The target was a DUF1830 domain-containing protein from Pleurocapsales.

Target sequence: MPLNEQVVIDQTVNNMLCYYVNSTSKTQLIQVTDDLKVYWKKIVFPQQRILFEAVPEFKLEIQNNQPENIRVTKTILCQKLKVN

Starting antibody Fv, numbered sequentially along each chain: VH: QVQLLESGGKLVKPGGSLRLSCAASGFTISSHEMIWIRQAPGKGLEWISYILFYDDEKIYADSLMGRFTISRDNAKNSLYLQMNSLRTEDTAVYYCARTDISPDESGQYFYHTDHWGQGTLVTVSS VL: DIVMTQSPLSLPVTPGEPASISCRSSQSLLDDDGNTYLEWYLQKPGQSPQLLIYLASNRYSGVPDRFSGSGSGTDFTLKISRVEAEDAGVYYCMQAFNVWITFGGGTKVEIK

Structure prediction before any mutation:
């Protein structure tokens, strides 16, 4: 699983540029998934912005920062993060 | 062409409230991250708040201590700043600004603040 | 917060002469994608700020090539190779590394 790497899927021509901000004061562990596999993970510091490629159906999942008991605390459909 | 026009600045007494407006033209306000920035007379620039284009998530400078609220009305293509419990240190010209995402020379995308309004003056004085 | 420190505070310049403005950040503005999130703005008298330089060294559309930005990590410079009368105003550096945008204190360029 590559860190900070954009995922290119050869069978998908609809990759889109997405934008996310960790709007909280806490470090987040996020991942992008299609419910079948995790494409990448990233640590996003407070107020950090990231740009990434995804297909509309992918989900950005925010996890608690507890490695022994990982829970998804919020899920955002990547379509909502599309840069216009 | 992209334009931003602030309005609503006036003289207000300490403890008062005021709502500033920013009318956008040449683009759809809901498609961009929007910002309020202020400049006290003879001083530098100070960021106040963002509103994100997704989920209308809002981010504020800690110095505001919860006194200001950013919002937008997509039907009017307008951005707002509701200011409560005004203090003399809130005296400033208030600018709205747009953030855009563009490719650089290498084709890599980045974000920047590319358009600012002309500003509206808020004076907080007895 | 990332503190941005500019120098000098005031810079009188004879038309046609070069000018150089320094900006220092309290932490690196380089992200893990290799981008340096430093911008330069000019605020002409009575006007709102206008973008000159983004990503430390890239000129924004329509900005004359006499303006150049440079720097790495925490130390940045804006140079004007030959100052013209319309270049008068206050120059600000700004970090866009995170959404808690901070500006330098400004450098007033005056034409003598």
């Amino acid at each position: 699983m590559p860190l900070n790497e954009q995922v290119v899927i050869d069978q998908t021509v609809n990759n889109m540029l997405c934008y996310y901000v960790n709007s909280t004061s806490k470090t987040q562990l996020i991942q992008v998934t299609d419910d079948l596999k995790v494409y990448w993970k990233k640590i996003v510091f407070p107020q950090q912005r990231i740009l990434f490629e995804a297909v509309p159906e992918f989900k950005l999942e925010i996890q608690n920062n507890q490695p022994e008991n990982i829970r998804v605390t919020k899920t955002i459909l990547c379509q909502k993060l599309k840069v216009n | 062409q992209v334009q931003l026009l602030e309005s609503g600045g006036k003289l207000v007494k300490p403890g008062g409230s005021l709502r500033l407006s920013c009318a956008a033209s040449g683009f759809t306000i809901s498609s961009h991250e929007m910002i309020w920035i202020r400049q006290a007379p003879g001083k530098g620039l100070e960021w106040i708040s963002y509103i994100l284009f997704y989920d209308d998530e809002k981010i504020y400078a800690d110095s505001l201590m919860g006194r200001f609220t950013i919002s937008r009305d997509n039907a009017k293509n307008s951005l707002y700043l509701q200011m409560n419990s005004l203090r003399t240190e809130d005296t400033a010209v208030y600018y709205c600004a747009r953030t855009d995402i563009s490719p650089d020379e290498s084709g890599q995308y980045f974000y920047h603040t590319d358009h600012w309004g002309q500003g509206t003056l808020v004076t907080v004085s007895s | 917060d990332i503190v941005m420190t500019q120098s000098p505070l005031s810079l009188p310049v004879t038309p046609g002469e070069p000018a150089s403005i320094s900006c220092r950040s309290s932490q690196s503005l380089l992200d893990d994608d290799g981008n340096t999130y430093l911008e330069w703005y000019l605020q002409k008298p009575g006007q709102s700020p206008q973008l000159l330089i983004y990503l430390a060294s890239n000129r924004y559309s329509g900005v004359p090539d006499r303006f150049s930005g440079s720097g790495s990590g925490t130390d940045f410079t804006l140079k004007i190779s030959r100052v013209e009368a319309e270049d008068a105003g206050v120059y600000y550096c700004m970090q866009a590394f995170n959404v808690w945008i901070t500006f330098g204190g400004g450098t007033k360029v005056e034409i003598k």

All structures and outcomes below are computed predictions, not experimental measurements.

## Mutant 1

VH F53D, VH Y54L and VL D33S together lowered predicted affinity. The two CDR-H2 aromatics had packed against target Y19 and L81, and VH Y54 had also hydrogen-bonded to the backbone of target V21. VL D33 had made no consistent contact. The mutant could not be placed reliably, perhaps because it lacked both rings, and the starting design remained the running best.

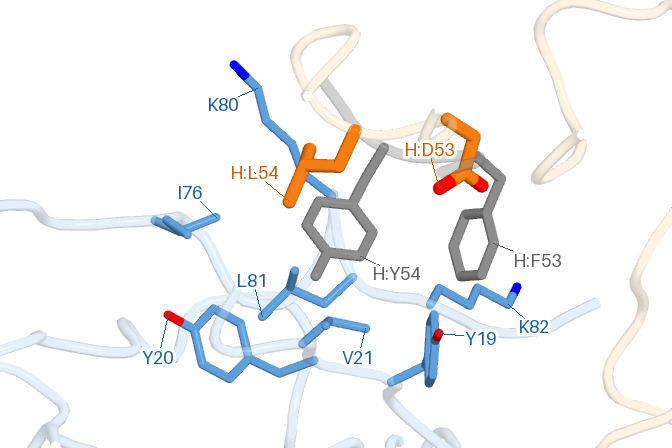
VH Y54L and F53D near target Y19, V21 and L81, with old side chains gray, new ones orange and target residues blue. Each close-up shows one of several predicted models, with close polar atoms joined by dashes; only those that persist from model to model count as bonds in the text.

## Mutant 2

The combination of VH S31D, VH E33D and VL W100R was predicted to be beneficial and became the running best. VH D31 added a hydrogen bond to target N84, the shorter VH D33 kept the bond to target Y19, and VL R100 lay against target Q47 as tryptophan had. The backbones of VL A96 and N98 gained bonds to target R49. These polar contacts may have outweighed some lost aromatic packing.

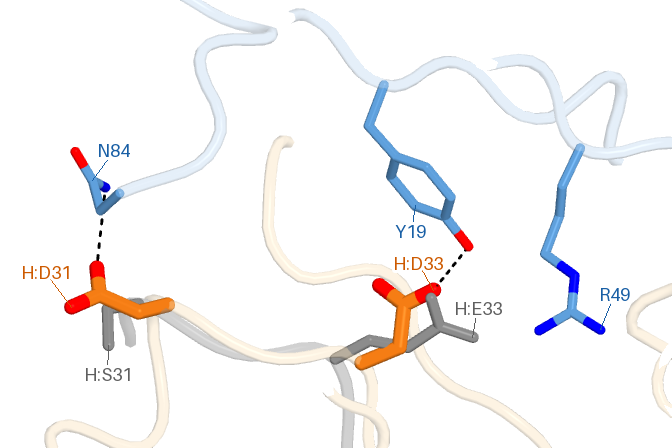
VH E33D and S31D with target Y19, R49 and N84.

## Mutant 3

With VH L52I and VL A96I, predicted affinity rose sharply, and both were carried forward. VH I52 still touched target V21, and VL I96 retained the backbone bond to target R49. VH Y50 gained packing against target R49, while VH Y111 lost it against target L51. Branched side chains may have steadied the loops, but the contacts did not explain so large a gain.

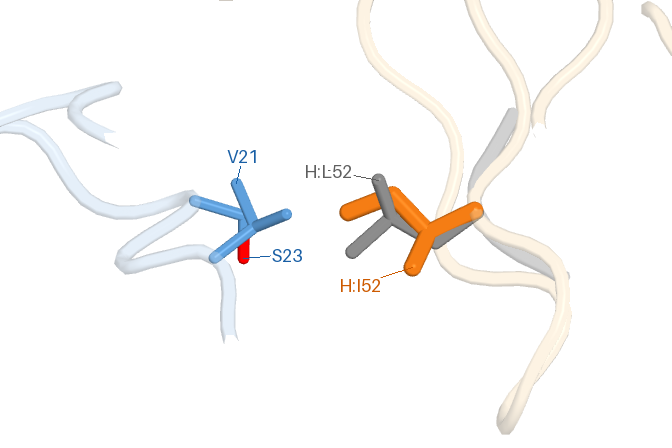
VH L52I beside target V21 and S23.

## Mutant 4

A mutant carrying VH Y109L and VL N98L ranked lower than the running best. VH L109 still reached target L17. VL L98 packed against target Q47 and Q48 but lost the backbone hydrogen bond to target R49, which the added packing may not have repaid.

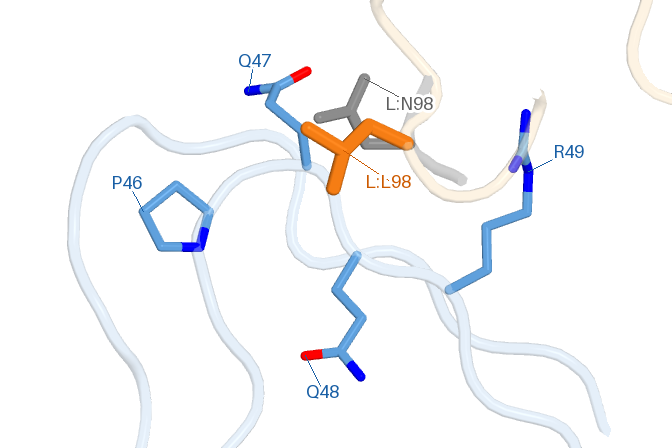
VL N98L alongside target Q47, Q48 and R49.

## Mutant 5

VH T99I, VH G107R and VL F97T raised predicted affinity and joined the running best. Neither CDR-H3 position contacted the target consistently, before or after, and VL T97 only grazed target R49. Elsewhere, VL D32 gained a hydrogen bond to target Q48. The benefit was possibly indirect and could not be assigned to one mutation.

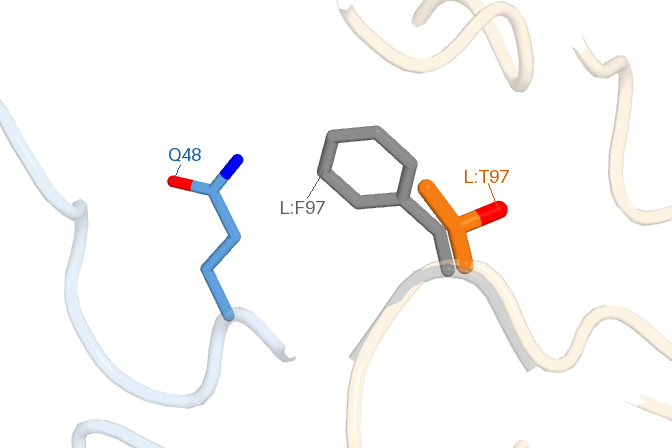
VL F97T near target Q48.

## Mutant 6

The pair VH D100V and VH H112Y was predicted to be neutral and was not kept. Neither the old nor the new side chains engaged the target steadily, and new packing between VH Y109 and target L51 brought no clear benefit.

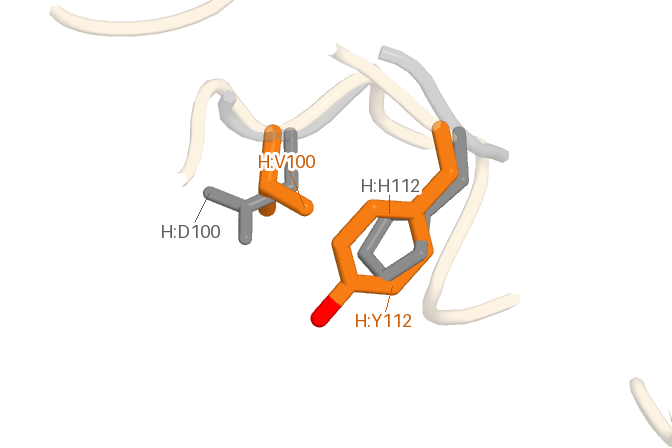
VH D100V and H112Y, with no target residue close enough to draw.

## Mutant 7

VH F53S with VL D32P caused a steep fall in predicted affinity. Serine replaced ring packing against target Y19 with hydrogen bonds. Proline, uncharged and conformationally restricted, gave up the salt bridge to target K42 and the bond to target Q48. The VL N98 bond to target R49 also vanished. The new hydrogen bonds apparently could not offset these losses.

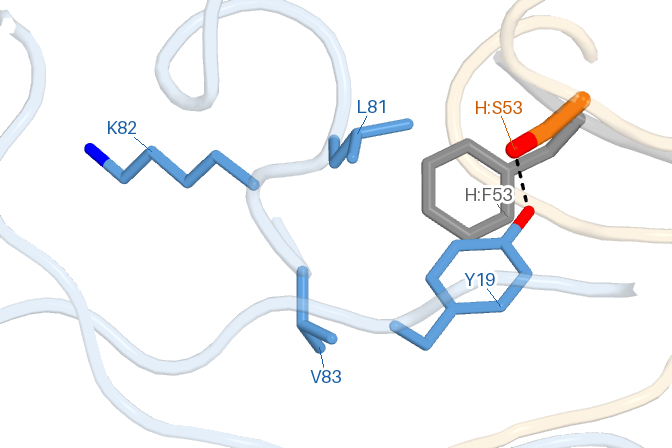
VH F53S with target Y19, L81, K82 and V83.

## Mutant 8

Together, VH D33G, VL D31L and VL N98V were predicted to be strongly deleterious, and no dependable binding mode emerged. Glycine removed the side chain that had hydrogen-bonded to target Y19. VL N98 had contacted target Q47 and R49, whereas VL D31 had only brushed target Q48, making the other two mutations likelier causes.

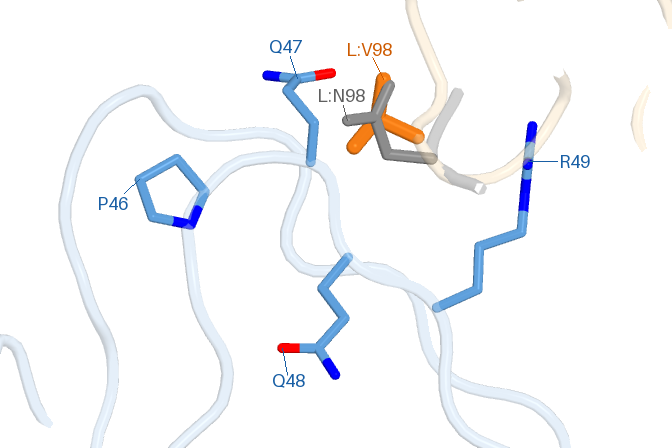
VL N98V near target Q47, Q48 and R49.

## Mutant 9

The mutant with VH Y50F, VH Y109F and VL V99T ranked far lower, and its placement was uncertain. VH Y50 had hydrogen-bonded to target Y19 and R49, which phenylalanine, lacking the hydroxyl, could not do. VH Y109 had rested on target L17, and threonine added polarity where VL V99 had packed against target Q47 and R49. Even conservative mutations were thus costly in combination.

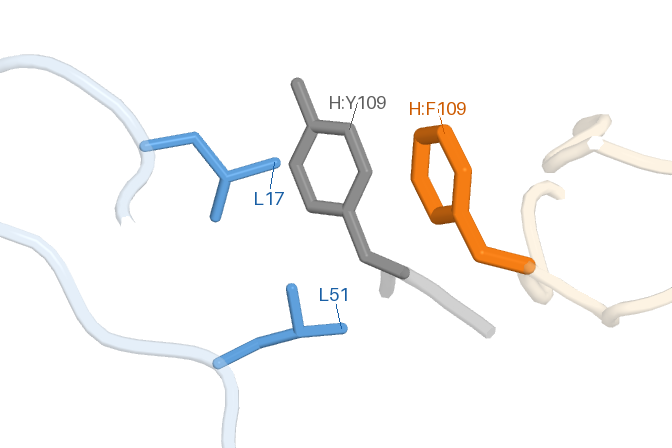
VH Y109F, overlaid on the earlier design's pose, with target L17 and L51.

## Mutant 10

After VH E57D, VH H112Y and VL D31H, predicted affinity was essentially unchanged, so the running best stood. Two marginal contacts became hydrogen bonds: VH D57 bonded to target S23, and VL H31 to target Q48 and the R49 backbone. VH Y112 again made no stable contact. The new bonds may have done little more than replace bonds to water.

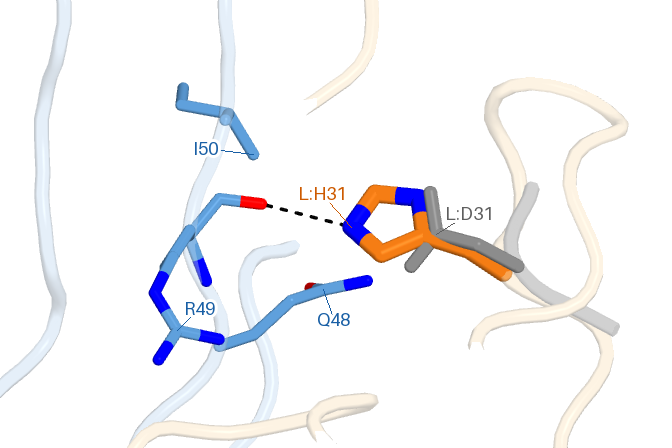
VL D31H with target Q48, R49 and I50.

## Mutant 11

Predicted affinity fell with VH I101W, VH Y111V and VL N98E. The bulkier VH W101 kept target Y19 and V83 but lost L51. The smaller VH V111 still touched target R49 but lost the bond to its backbone and the packing on Y19 and L51. VL E98 also lost its bond to target R49. Poorer coverage of these strand residues plausibly contributed, although VH Y109 gained contacts with target L51 and E53.

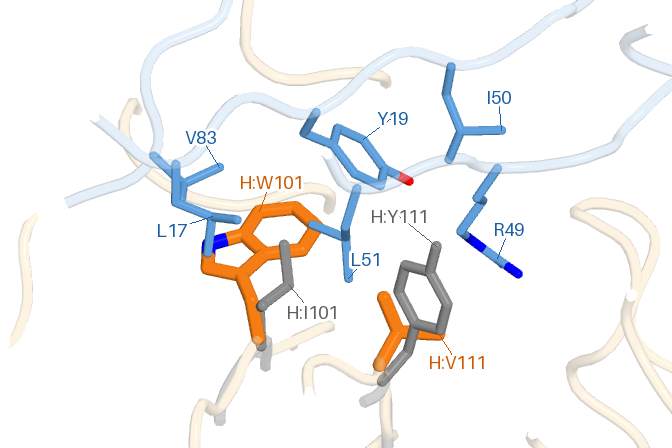
VH I101W and Y111V with target Y19, R49, L51 and V83.

## Mutant 12

VH F53Y, VH I59L and VH Y111F ranked about level with the running best and were not adopted. VH Y53 stayed against target Y19 and added a bond to the K82 backbone, while VH L59 loosened its contact with target S23. VH F111 lost the bond to the target R49 backbone but still packed against Y19, R49 and L51. At both aromatic positions, the ring seemed to matter more than the hydroxyl.

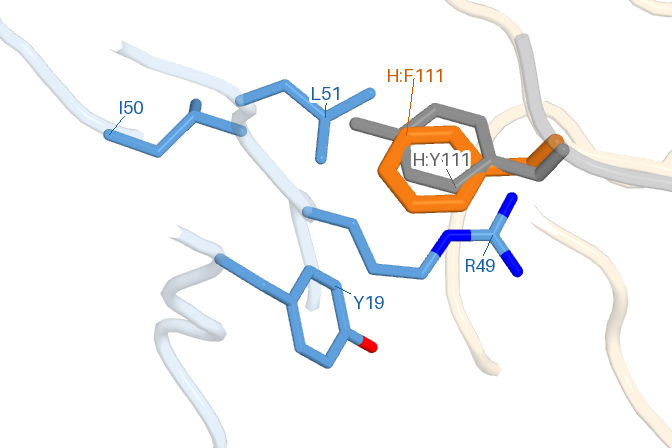
VH Y111F beside target Y19, R49 and L51.

## Mutant 13

Combining VH I52D, VL V99A and VL R100K lowered predicted affinity greatly and left the complex poorly defined. Aspartate put a charge where isoleucine had met the nonpolar target V21, a probable desolvation cost. Alanine trimmed the side chain that had packed against target Q47 and R49, while lysine preserved the positive charge beside target Q47.

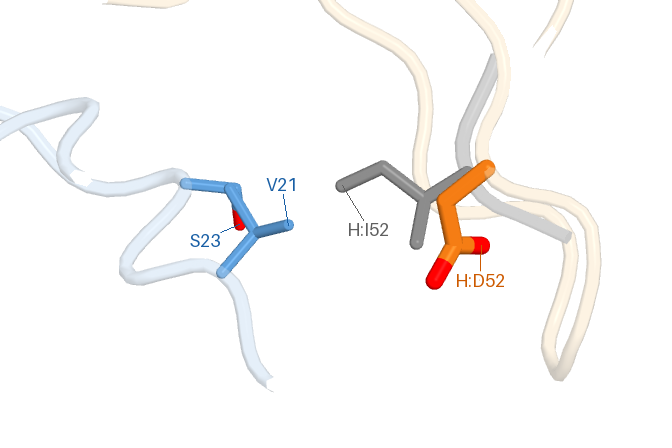
VH I52D, overlaid on the earlier design's pose, with target V21 and S23.

## Mutant 14

The set VH F53I, VH E57Q and VH Y109W was predicted to be highly deleterious, with no trustworthy model of the complex. Isoleucine removed the ring against target Y19, and tryptophan enlarged the one against target L17. VH E57 had scarcely reached target S23, so the aromatic positions were the more probable sources of the loss.

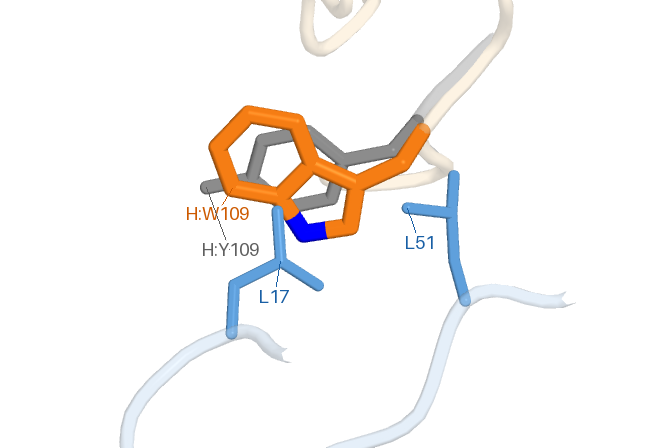
VH Y109W near target L17 and L51.

## Mutant 15

With VH Y50M, VH Y54I and VL D32A, the design ranked far below the running best and could not be positioned with confidence. The original side chains had supplied hydrogen bonds to target Y19, R49, Q48 and the V21 backbone, plus the salt bridge to target K42. The nonpolar replacements could not reproduce these interactions, which probably explained the fall.

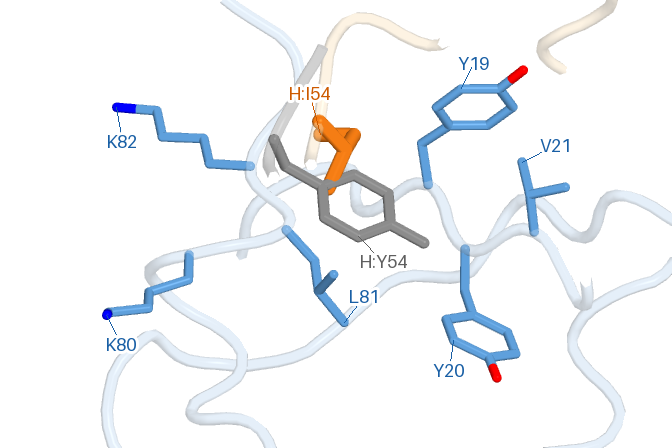
VH Y54I with target Y19, Y20, V21 and L81.

## What the predictions favored

Mutant 5 was the best design overall, ranking far higher than the start with a confidently modelled interface. It carried VH S31D, E33D, L52I, T99I and G107R, and VL A96I, F97T and W100R.

Final sequence: VH: QVQLLESGGKLVKPGGSLRLSCAASGFTISDHDMIWIRQAPGKGLEWISYIIFYDDEKIYADSLMGRFTISRDNAKNSLYLQMNSLRTEDTAVYYCARIDISPDESRQYFYHTDHWGQGTLVTVSS VL: DIVMTQSPLSLPVTPGEPASISCRSSQSLLDDDGNTYLEWYLQKPGQSPQLLIYLASNRYSGVPDRFSGSGSGTDFTLKISRVEAEDAGVYYCMQITNVRITFGGGTKVEIK

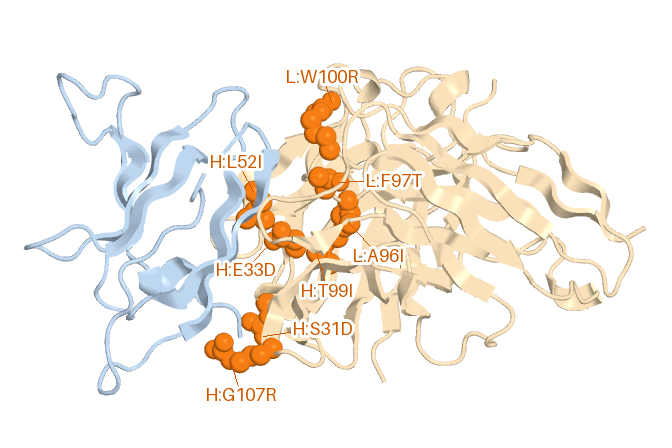
The final complex, with the target pale blue, the binder pale orange and side chains that differ from the start as orange spheres.

Because mutations were always combined, preferences at single positions remained inferences. Around target Y19, V21 and L51, the predictions favored aromatic rings at VH 53 and 111, isoleucine at VH 52 and 101, and tyrosine at VH 50 and 54, where it could both pack and hydrogen-bond. Tyrosine was also preferred at VH 109, against target L17.

The polar contacts favored aspartates at VH 31, VH 33 and VL 32, facing target N84, Y19 and K42, respectively. Along target Q47 to R49, the best design used CDR-L3 backbone hydrogen bonds, with isoleucine at VL 96, asparagine at VL 98 and valine at VL 99.

The predictions argued against removing the aromatic rings, placing a charge against target V21, breaking the salt bridge to target K42, or replacing VL N98 or V99. Adding hydrogen bonds at the periphery was not in itself enough to raise predicted affinity.